A tryptophan, joined on neighbouring strands by two tyrosines and a phenylalanine, marked the binding site on the target, a DUF1905 domain-containing protein from Nocardiaceae. Loops and helices rich in arginine and lysine bordered this aromatic patch. The binder was a helical miniprotein of 94 residues.

Target sequence: MLLSQAKFPPAAYRRCEAIVSDRIRFDGVLEPLTWGKNTYTIIRVPPRLVEAAELWPTRRIDGSIDGLRLNLGLNKADSTVLSGSFVYIGAGLQRRLGVAAGDLVSCEFEPADPDLVPVPEDLARAMEDASCTTVWERKGASDRRRLLMPIDNAARPQTRAERITRLVSSLIESEQTEG

Starting binder sequence: MKKLSRLTLALILAQVLEEAAGQRLMDRFDDEGLRRVRAIFREAKREINRGITREEIVENIFERIEEFSDEEQESVIEILFLFQERVEEVRAAQ

Predicted complex (target, then binder):
């Protein structure tokens, strides 16, 4: 566990990460993987990215597919079924990407830092405007990821804005009752 | 190709659940979600002990997670991939 691993302020990290990229870019093909009675949709991952990610205990990657920001786990099948590693592209993710098996997508990924939880710029601005960024930063990475899920999953801008407002309000209320 | 004993499969499942926690696969669950996932894998262990095939156990898990969020389903499926990987490693070592 790397609790003290380099933790940037959320705003600074967001800006730095957008400018500097060590990410590996590749064309991903959505393909079927039949394993037992089930068929999964997967994208094979280049060995260079797999080797880098396997230096971390979680073996997860952070990046994007066609501009959609994602954190995905690396998986392996029996070598007689598939050699190499892949990421699973579930039905929900296929809908968000507008893709299906057979399609080609643009992938850009790097190994995931398990303690790094990128904050969308609109939420970061809302937290800064409300002076509650410190409350957010004191939460654990798992809690922060759970709180971001509804915001990331909002389909419409109005819904997203409402969920950001609700999260910020809850952070303010927490600070006022506990200090 | 040798089949694994029920005891061995149950031990692999227990190990996989510990590995999943260490791999942050449980980060996608709130407290109620965690209880539901633990119940799913407790039932899978009971099914192993009753001799239900691994393939049928996987199908049963898919049915039980149909109402989970997309992220929760993804995490359970990743745990299943890890389980199958560990089963094949043990089979290959025999």

All structures and outcomes described here were computed, and none was measured. In the starting model, the binder's fifth helix lay across the aromatic patch, with its F81 against target W35, Y40, N75, F86 and Y88. The second helix met another part of the site, where binder D27 formed a hydrogen bond to target S142 and a salt bridge with target R145. Each candidate carried one new substitution and was compared with the reference, the best design up to that point.

The first candidate introduced F29L in a binder loop, where the phenylalanine only grazed target R146. The substitution was predicted to be harmful and was not kept. The backbone at this position did form a hydrogen bond to R146, so the contacts offered no explanation for the loss. The aromatic ring may have helped to hold the loop in shape.

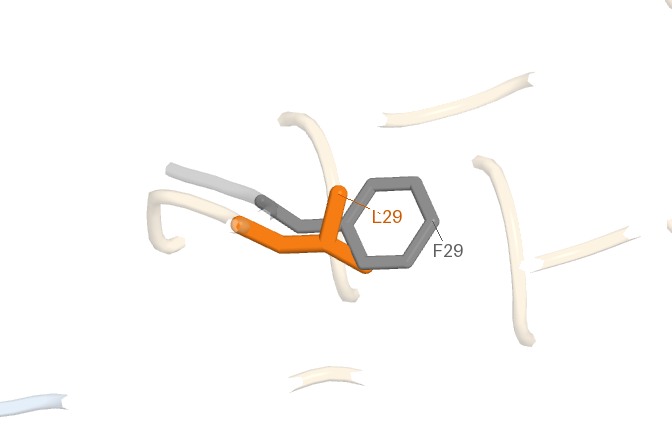
F29L, with the old binder laid onto the new pose and no target residue near enough to draw; close-ups show old side chains in gray, new ones in orange and target residues in blue. Each close-up shows one of several predicted models, with close polar atoms joined by dashes; a bond that most other predictions lack is treated as absent in the text.

E85Q replaced a glutamate on the fifth helix that rested against target K76. This candidate was expected to be a much weaker binder, and it yielded no reliable model of the complex. Glutamine has nearly the shape of glutamate but lacks its charge, which suggested that a carboxylate was useful beside the lysine.

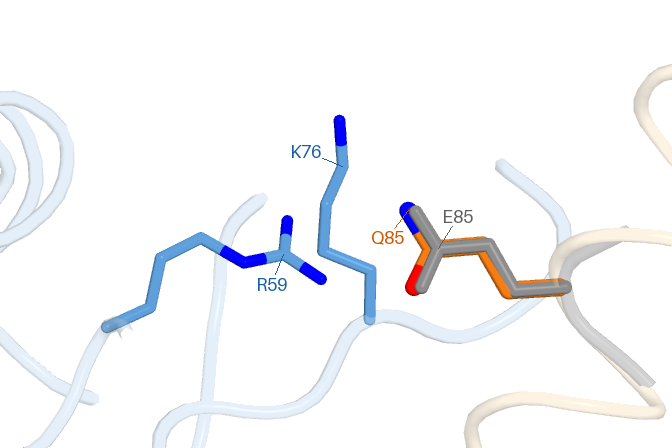
E85Q laid onto the reference pose, with target R59 and K76.

On the same helix, binder E78 formed a salt bridge with target R60, and the next candidate carried E78L. The prediction was for a strongly harmful effect. No dependable pose emerged, so the leucine's contacts were unknown. A hydrocarbon side chain can neither pair with a charge nor accept a hydrogen bond, and it was probably a poor match for this polar part of the site.

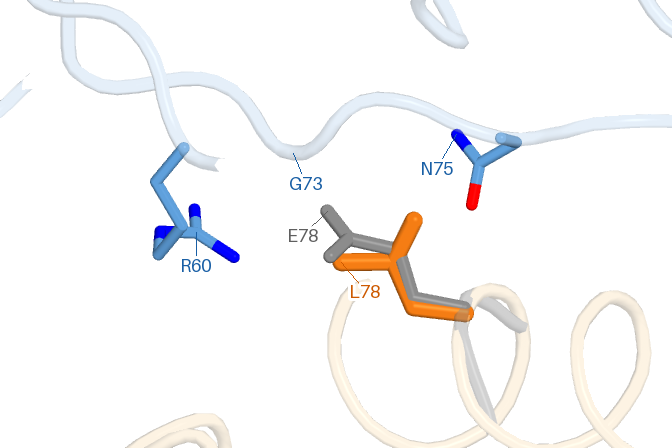
E78L laid onto the reference pose, with target R60, G73 and N75.

I77V removed one carbon from a binder isoleucine that lay against target Y40 and Y88. A weaker binder was expected, and the starting design remained the reference. Valine still touched both tyrosines, and binder E55 gained a contact with target G36. The smaller side chain presumably covered the two rings less completely, a difference that can matter even when the partners stay the same.

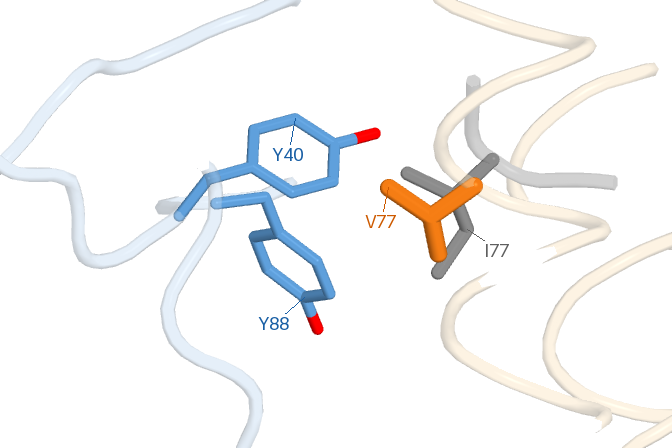
I77V with target Y40 and Y88.

In the binder's fourth helix, E59L changed a glutamate that made only glancing contact with target K37. It was predicted to be very harmful, and the binder could no longer be placed with confidence. So light a contact hardly accounted for the effect, although charges attract over a distance and the acid may have helped to draw this helix toward the lysine.

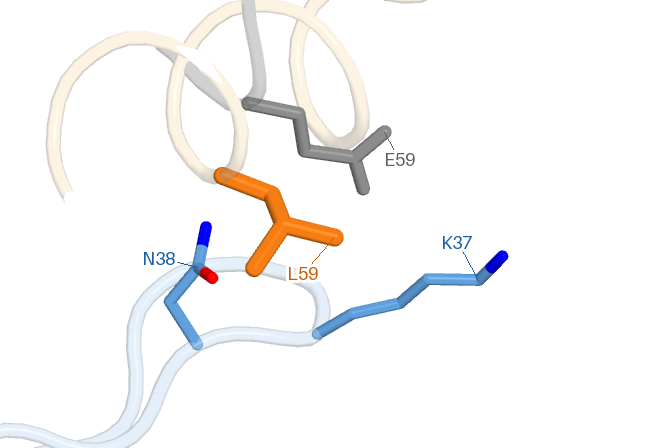
E59L with target K37 and N38.

Binder R24, on the second helix, sat close to the like charge of target R145. The candidate bearing R24I was expected to be a far weaker binder. It had no trustworthy pose, so removing an apparent repulsion had brought no benefit. Arginine offers a long, flexible chain and several hydrogen-bond donors, and these may have been worth more here than its charge cost.

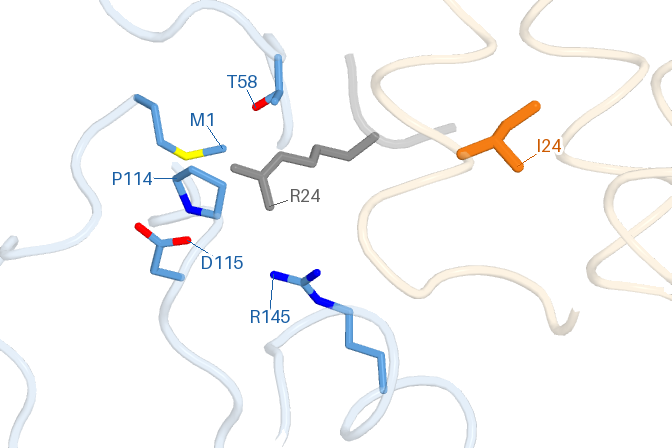
R24I laid onto the reference pose, with nearby target residues including T58 and R145.

E85D returned to the binder glutamate beside target K76, keeping the charge while shortening the side chain. This substitution was predicted to do considerable harm, and the model settled on no clear pose. Taken with E85Q, it suggested that the position needed both the negative charge and the reach of glutamate. Aspartate is also less favorable in a helix, which may have added to the cost.

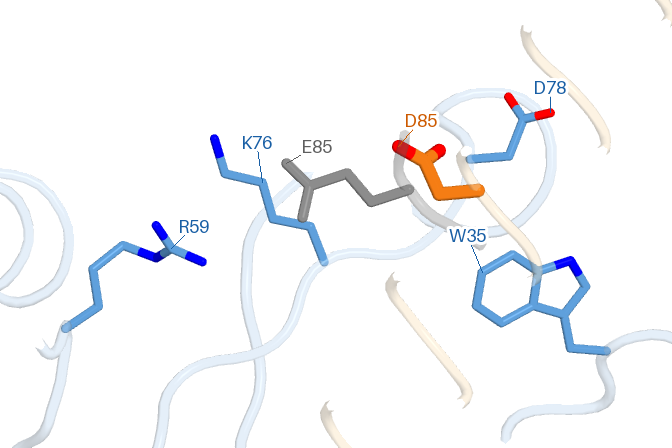
E85D with target W35, R59, K76 and D78.

The next substitution, Q15A, fell in the binder's first helix, at a glutamine with no lasting contact with the target. The candidate was expected to be a stronger binder and became the reference. Alanine made no steady contact either, and the one addition at the interface was that binder R24 now lay near target R60, another positive charge. This did not explain the gain, which may have come indirectly from alanine's strong preference for helices.

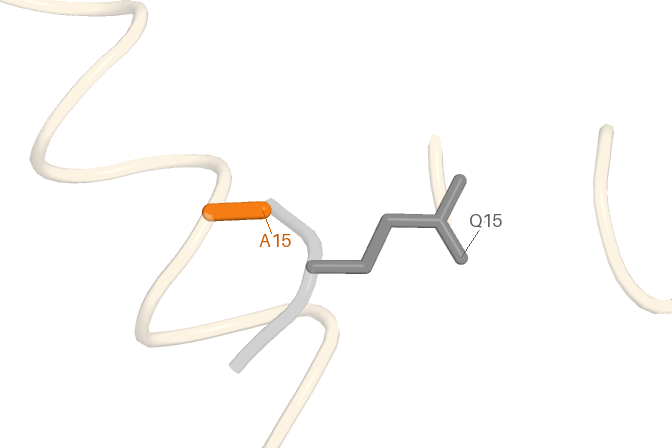
Q15A, with no target residue near enough to draw.

I77E placed an acid where the binder's isoleucine met target Y40 and Y88. The result was predicted to be severely harmful, with no credible arrangement of the two proteins. Covering a carboxylate with aromatic rings would strip away its water without supplying a counter-charge. Like the valine result, this pointed to a need for ample nonpolar surface at the position.

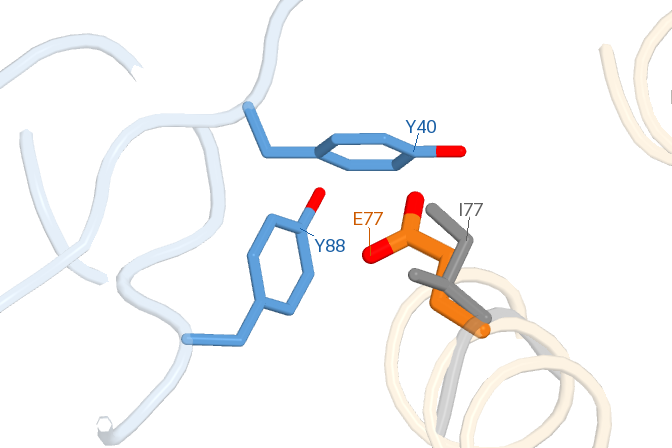
I77E laid onto the reference pose, with target Y40 and Y88.

Binder D70, on the fifth helix, touched target G92 and formed a salt bridge with target R95. Lengthening it through D70E gave what was expected to be a much weaker binder. Glutamate retained both interactions, so the contacts alone did not explain the outcome. Possibly the extra methylene was hard to accommodate where the binder came close to the glycine of a target helix.

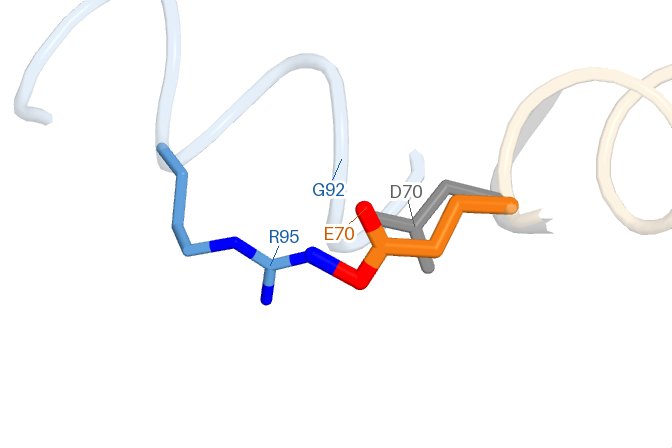
D70E with target G92 and R95.

R28S replaced an arginine on the binder's second helix that lay near target R60. The substitution was predicted to be helpful, and it joined Q15A in the reference. Serine only brushed target M149, so the benefit probably came from removing a bulky positive group beside a target arginine. The salt bridge between binder E78 and target R60 disappeared in this model, which implied that this particular pairing was dispensable.

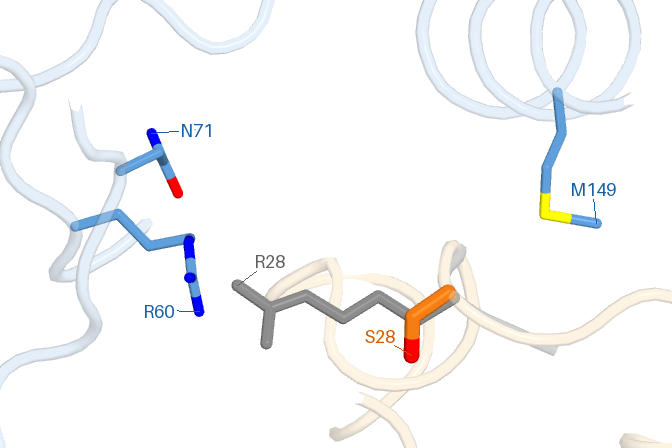
R28S with target R60, N71 and M149.

In the new reference, binder R24 lay against both R60 and R145 of the target, and R24E reversed its charge. The candidate was expected to be a far weaker binder and was set aside. Glutamate did form a salt bridge with R145, but the neighbouring binder residue Q23 lost its contact with target T58 and its hydrogen bonds with target R59 and R60. The arginine seemed to help seat this stretch of helix, a role that neither isoleucine nor glutamate had filled.

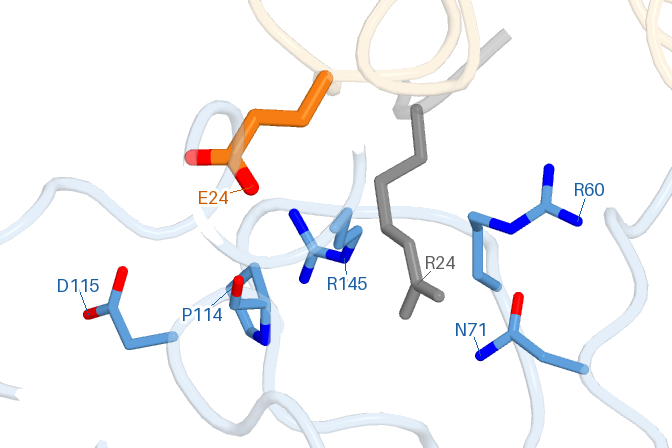
R24E with nearby target residues including R60, N71 and R145.

A21Q lengthened an alanine on the binder's second helix that had no persistent target contact. A stronger binder was expected, and the substitution was carried forward with Q15A and R28S. The glutamine lay against target T58 and R59 and formed a hydrogen bond to R59. Binder A20 now reached target P57, and binder R24 gained a contact with target T58 and a hydrogen bond to target N71, while binder Q23 gave up its interactions with that loop. A long, neutral, polar side chain apparently offered a better grip on the loop without adding positive charge.

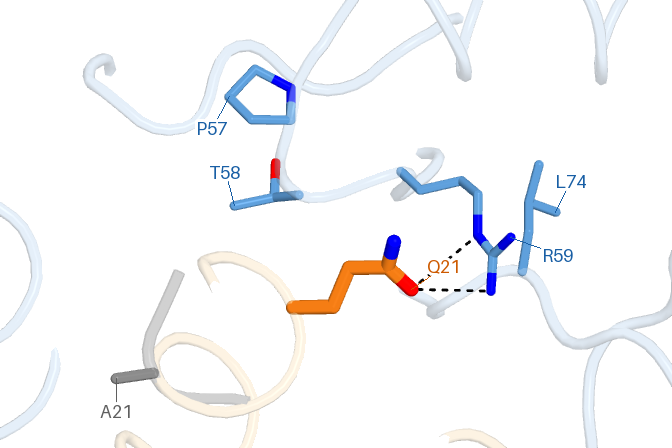
A21Q, with the old binder laid onto the new pose, beside target P57, T58, R59 and L74.

Back on the fifth helix, Q84M exchanged the binder glutamine that rested on target W35 for a nonpolar residue of similar length. This was predicted to be highly harmful, and no convincing pose was obtained. Methionine often sits well against tryptophan, so the earlier contact gave no clear reason. The amide may simply have been better suited to a position at the margin of the aromatic patch.

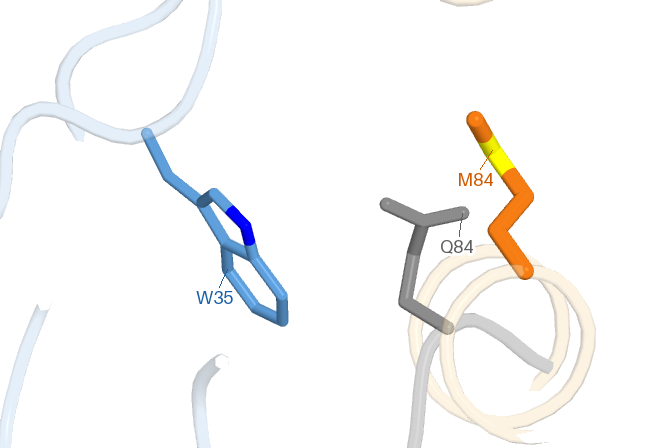
Q84M laid onto the reference pose, with target W35.

R24E was then tested in the reference containing Q21, where the binder's arginine touched target T58, R60 and R145 and formed a hydrogen bond to target N71. The prediction was for a weaker binder, though by a smaller margin than before. Glutamate kept the contacts with T58 and R60 and paired with R145, but the bond to N71 was gone. Reach and hydrogen-bond donation again appeared to count for more than matching charges, and the arginine stayed.

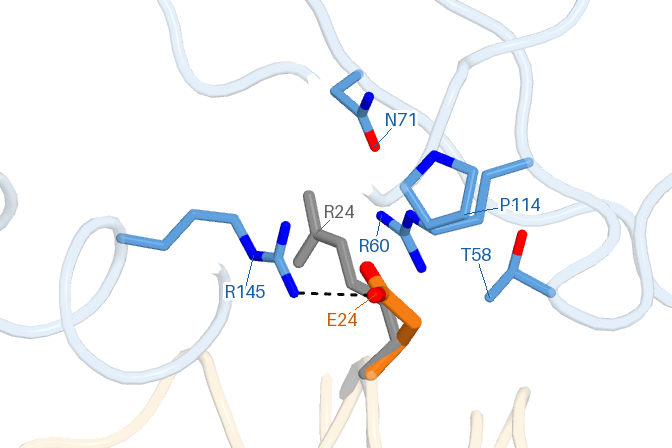
R24E with nearby target residues including T58, R60, N71 and R145.

With I77T, the binder residue against target Y40 and Y88 kept its branched shape but became smaller and gained a hydroxyl. The substitution was predicted to be very harmful, leaving the binder's placement uncertain. Threonine is about the size of valine, whose penalty in the starting design had been milder. Losing bulk thus seemed costly here, and introducing polarity more so.

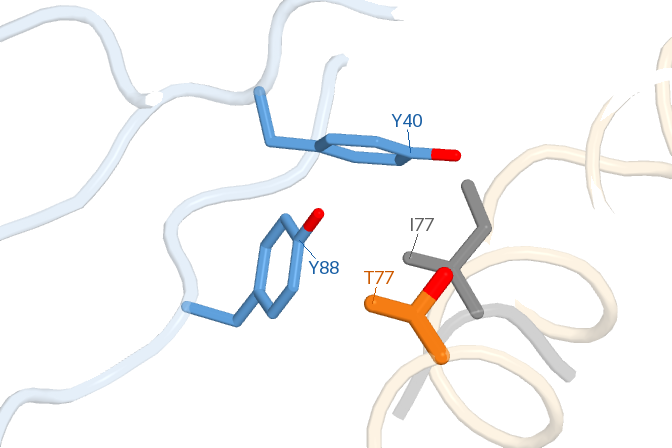
I77T with target Y40 and Y88.

By this stage binder E78 formed a hydrogen bond to target N75 and lay against N75 and Y88. E78L, repeated in this setting, was expected to give a much weaker binder. The leucine touched only target G73, the pose shifted, and binder A20 and Q21 lost their contacts with target P57 and T58, along with the hydrogen bond to target R59. Since leucine fared badly whichever partner the glutamate had, the likely requirement was a polar group able to accept hydrogen bonds.

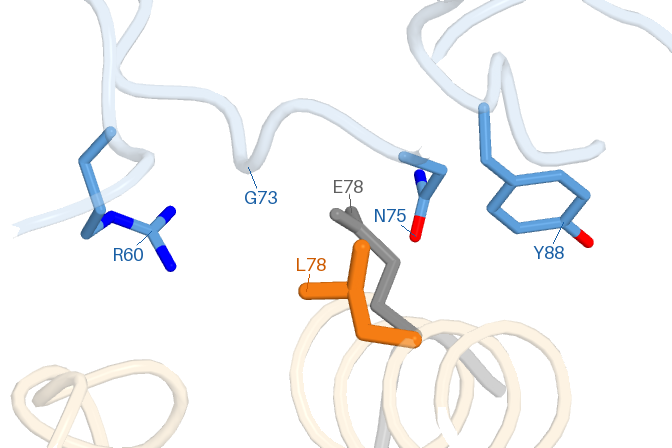
E78L with target R60, G73, N75 and Y88.

F62S removed the aromatic ring with which the binder's fourth helix met target N38 and Y40. It was predicted to be strongly harmful, and the complex could not be modelled reliably. Serine was presumably too small and polar to cover the tyrosine, and its introduction may also have loosened the packing of the binder's own helices.

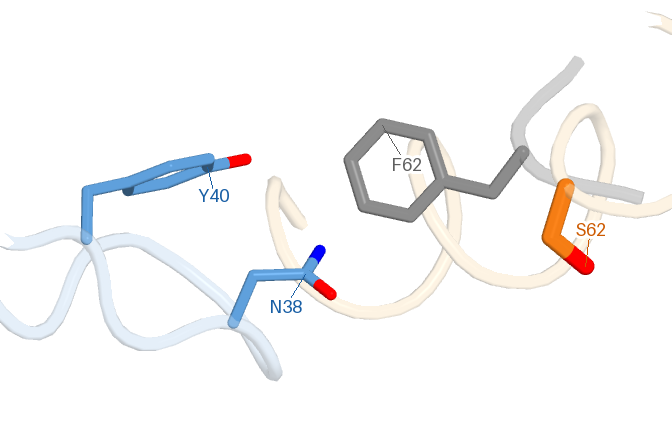
F62S laid onto the reference pose, with target N38 and Y40.

The best design overall therefore combined Q15A, A21Q and R28S. It was expected to be a far stronger binder than the starting design, and its interface was modelled with confidence.

Final binder sequence: MKKLSRLTLALILAAVLEEAQGQRLMDSFDDEGLRRVRAIFREAKREINRGITREEIVENIFERIEEFSDEEQESVIEILFLFQERVEEVRAAQ

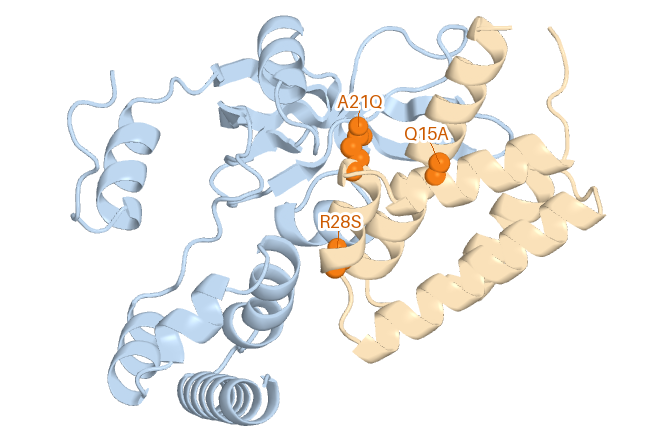
The whole final complex, with the target in pale blue, the binder in pale orange and the side chains that differ from the start as orange spheres.

The predictions favored a binder that covered the target's aromatic patch with large nonpolar side chains. Binder I77 lay on target Y40 and Y88, and binder F62 on target N38 and Y40; smaller or more polar replacements were disfavored. Binder F81 made broad contact with the same patch, although it was never varied. At the margin, glutamine was preferred to methionine at binder position 84, against target W35.

Around this centre, the models favored acids of the appropriate length: binder D70 for target R95, binder E85 for target R59 and K76, and binder E78 for hydrogen bonding to target N75. Binder E59 and F29 were also better left unchanged despite their light contacts. The untested binder residues D27, E55 and E74 added polar interactions with target R145 and R146, K37, and the backbone of G92 and L93, respectively.

On the binder's second helix, the predictions favored glutamine at position 21 for the target's T58 and R59, arginine at 24 reaching target N71, and a small neutral residue at 28, with alanine at 15 in the first helix. They argued against replacing polar interface residues with hydrophobic ones, resizing well-placed acids, or judging a like-charge pair by charge alone, since near the target's arginines binder R28 was better removed and binder R24 better kept.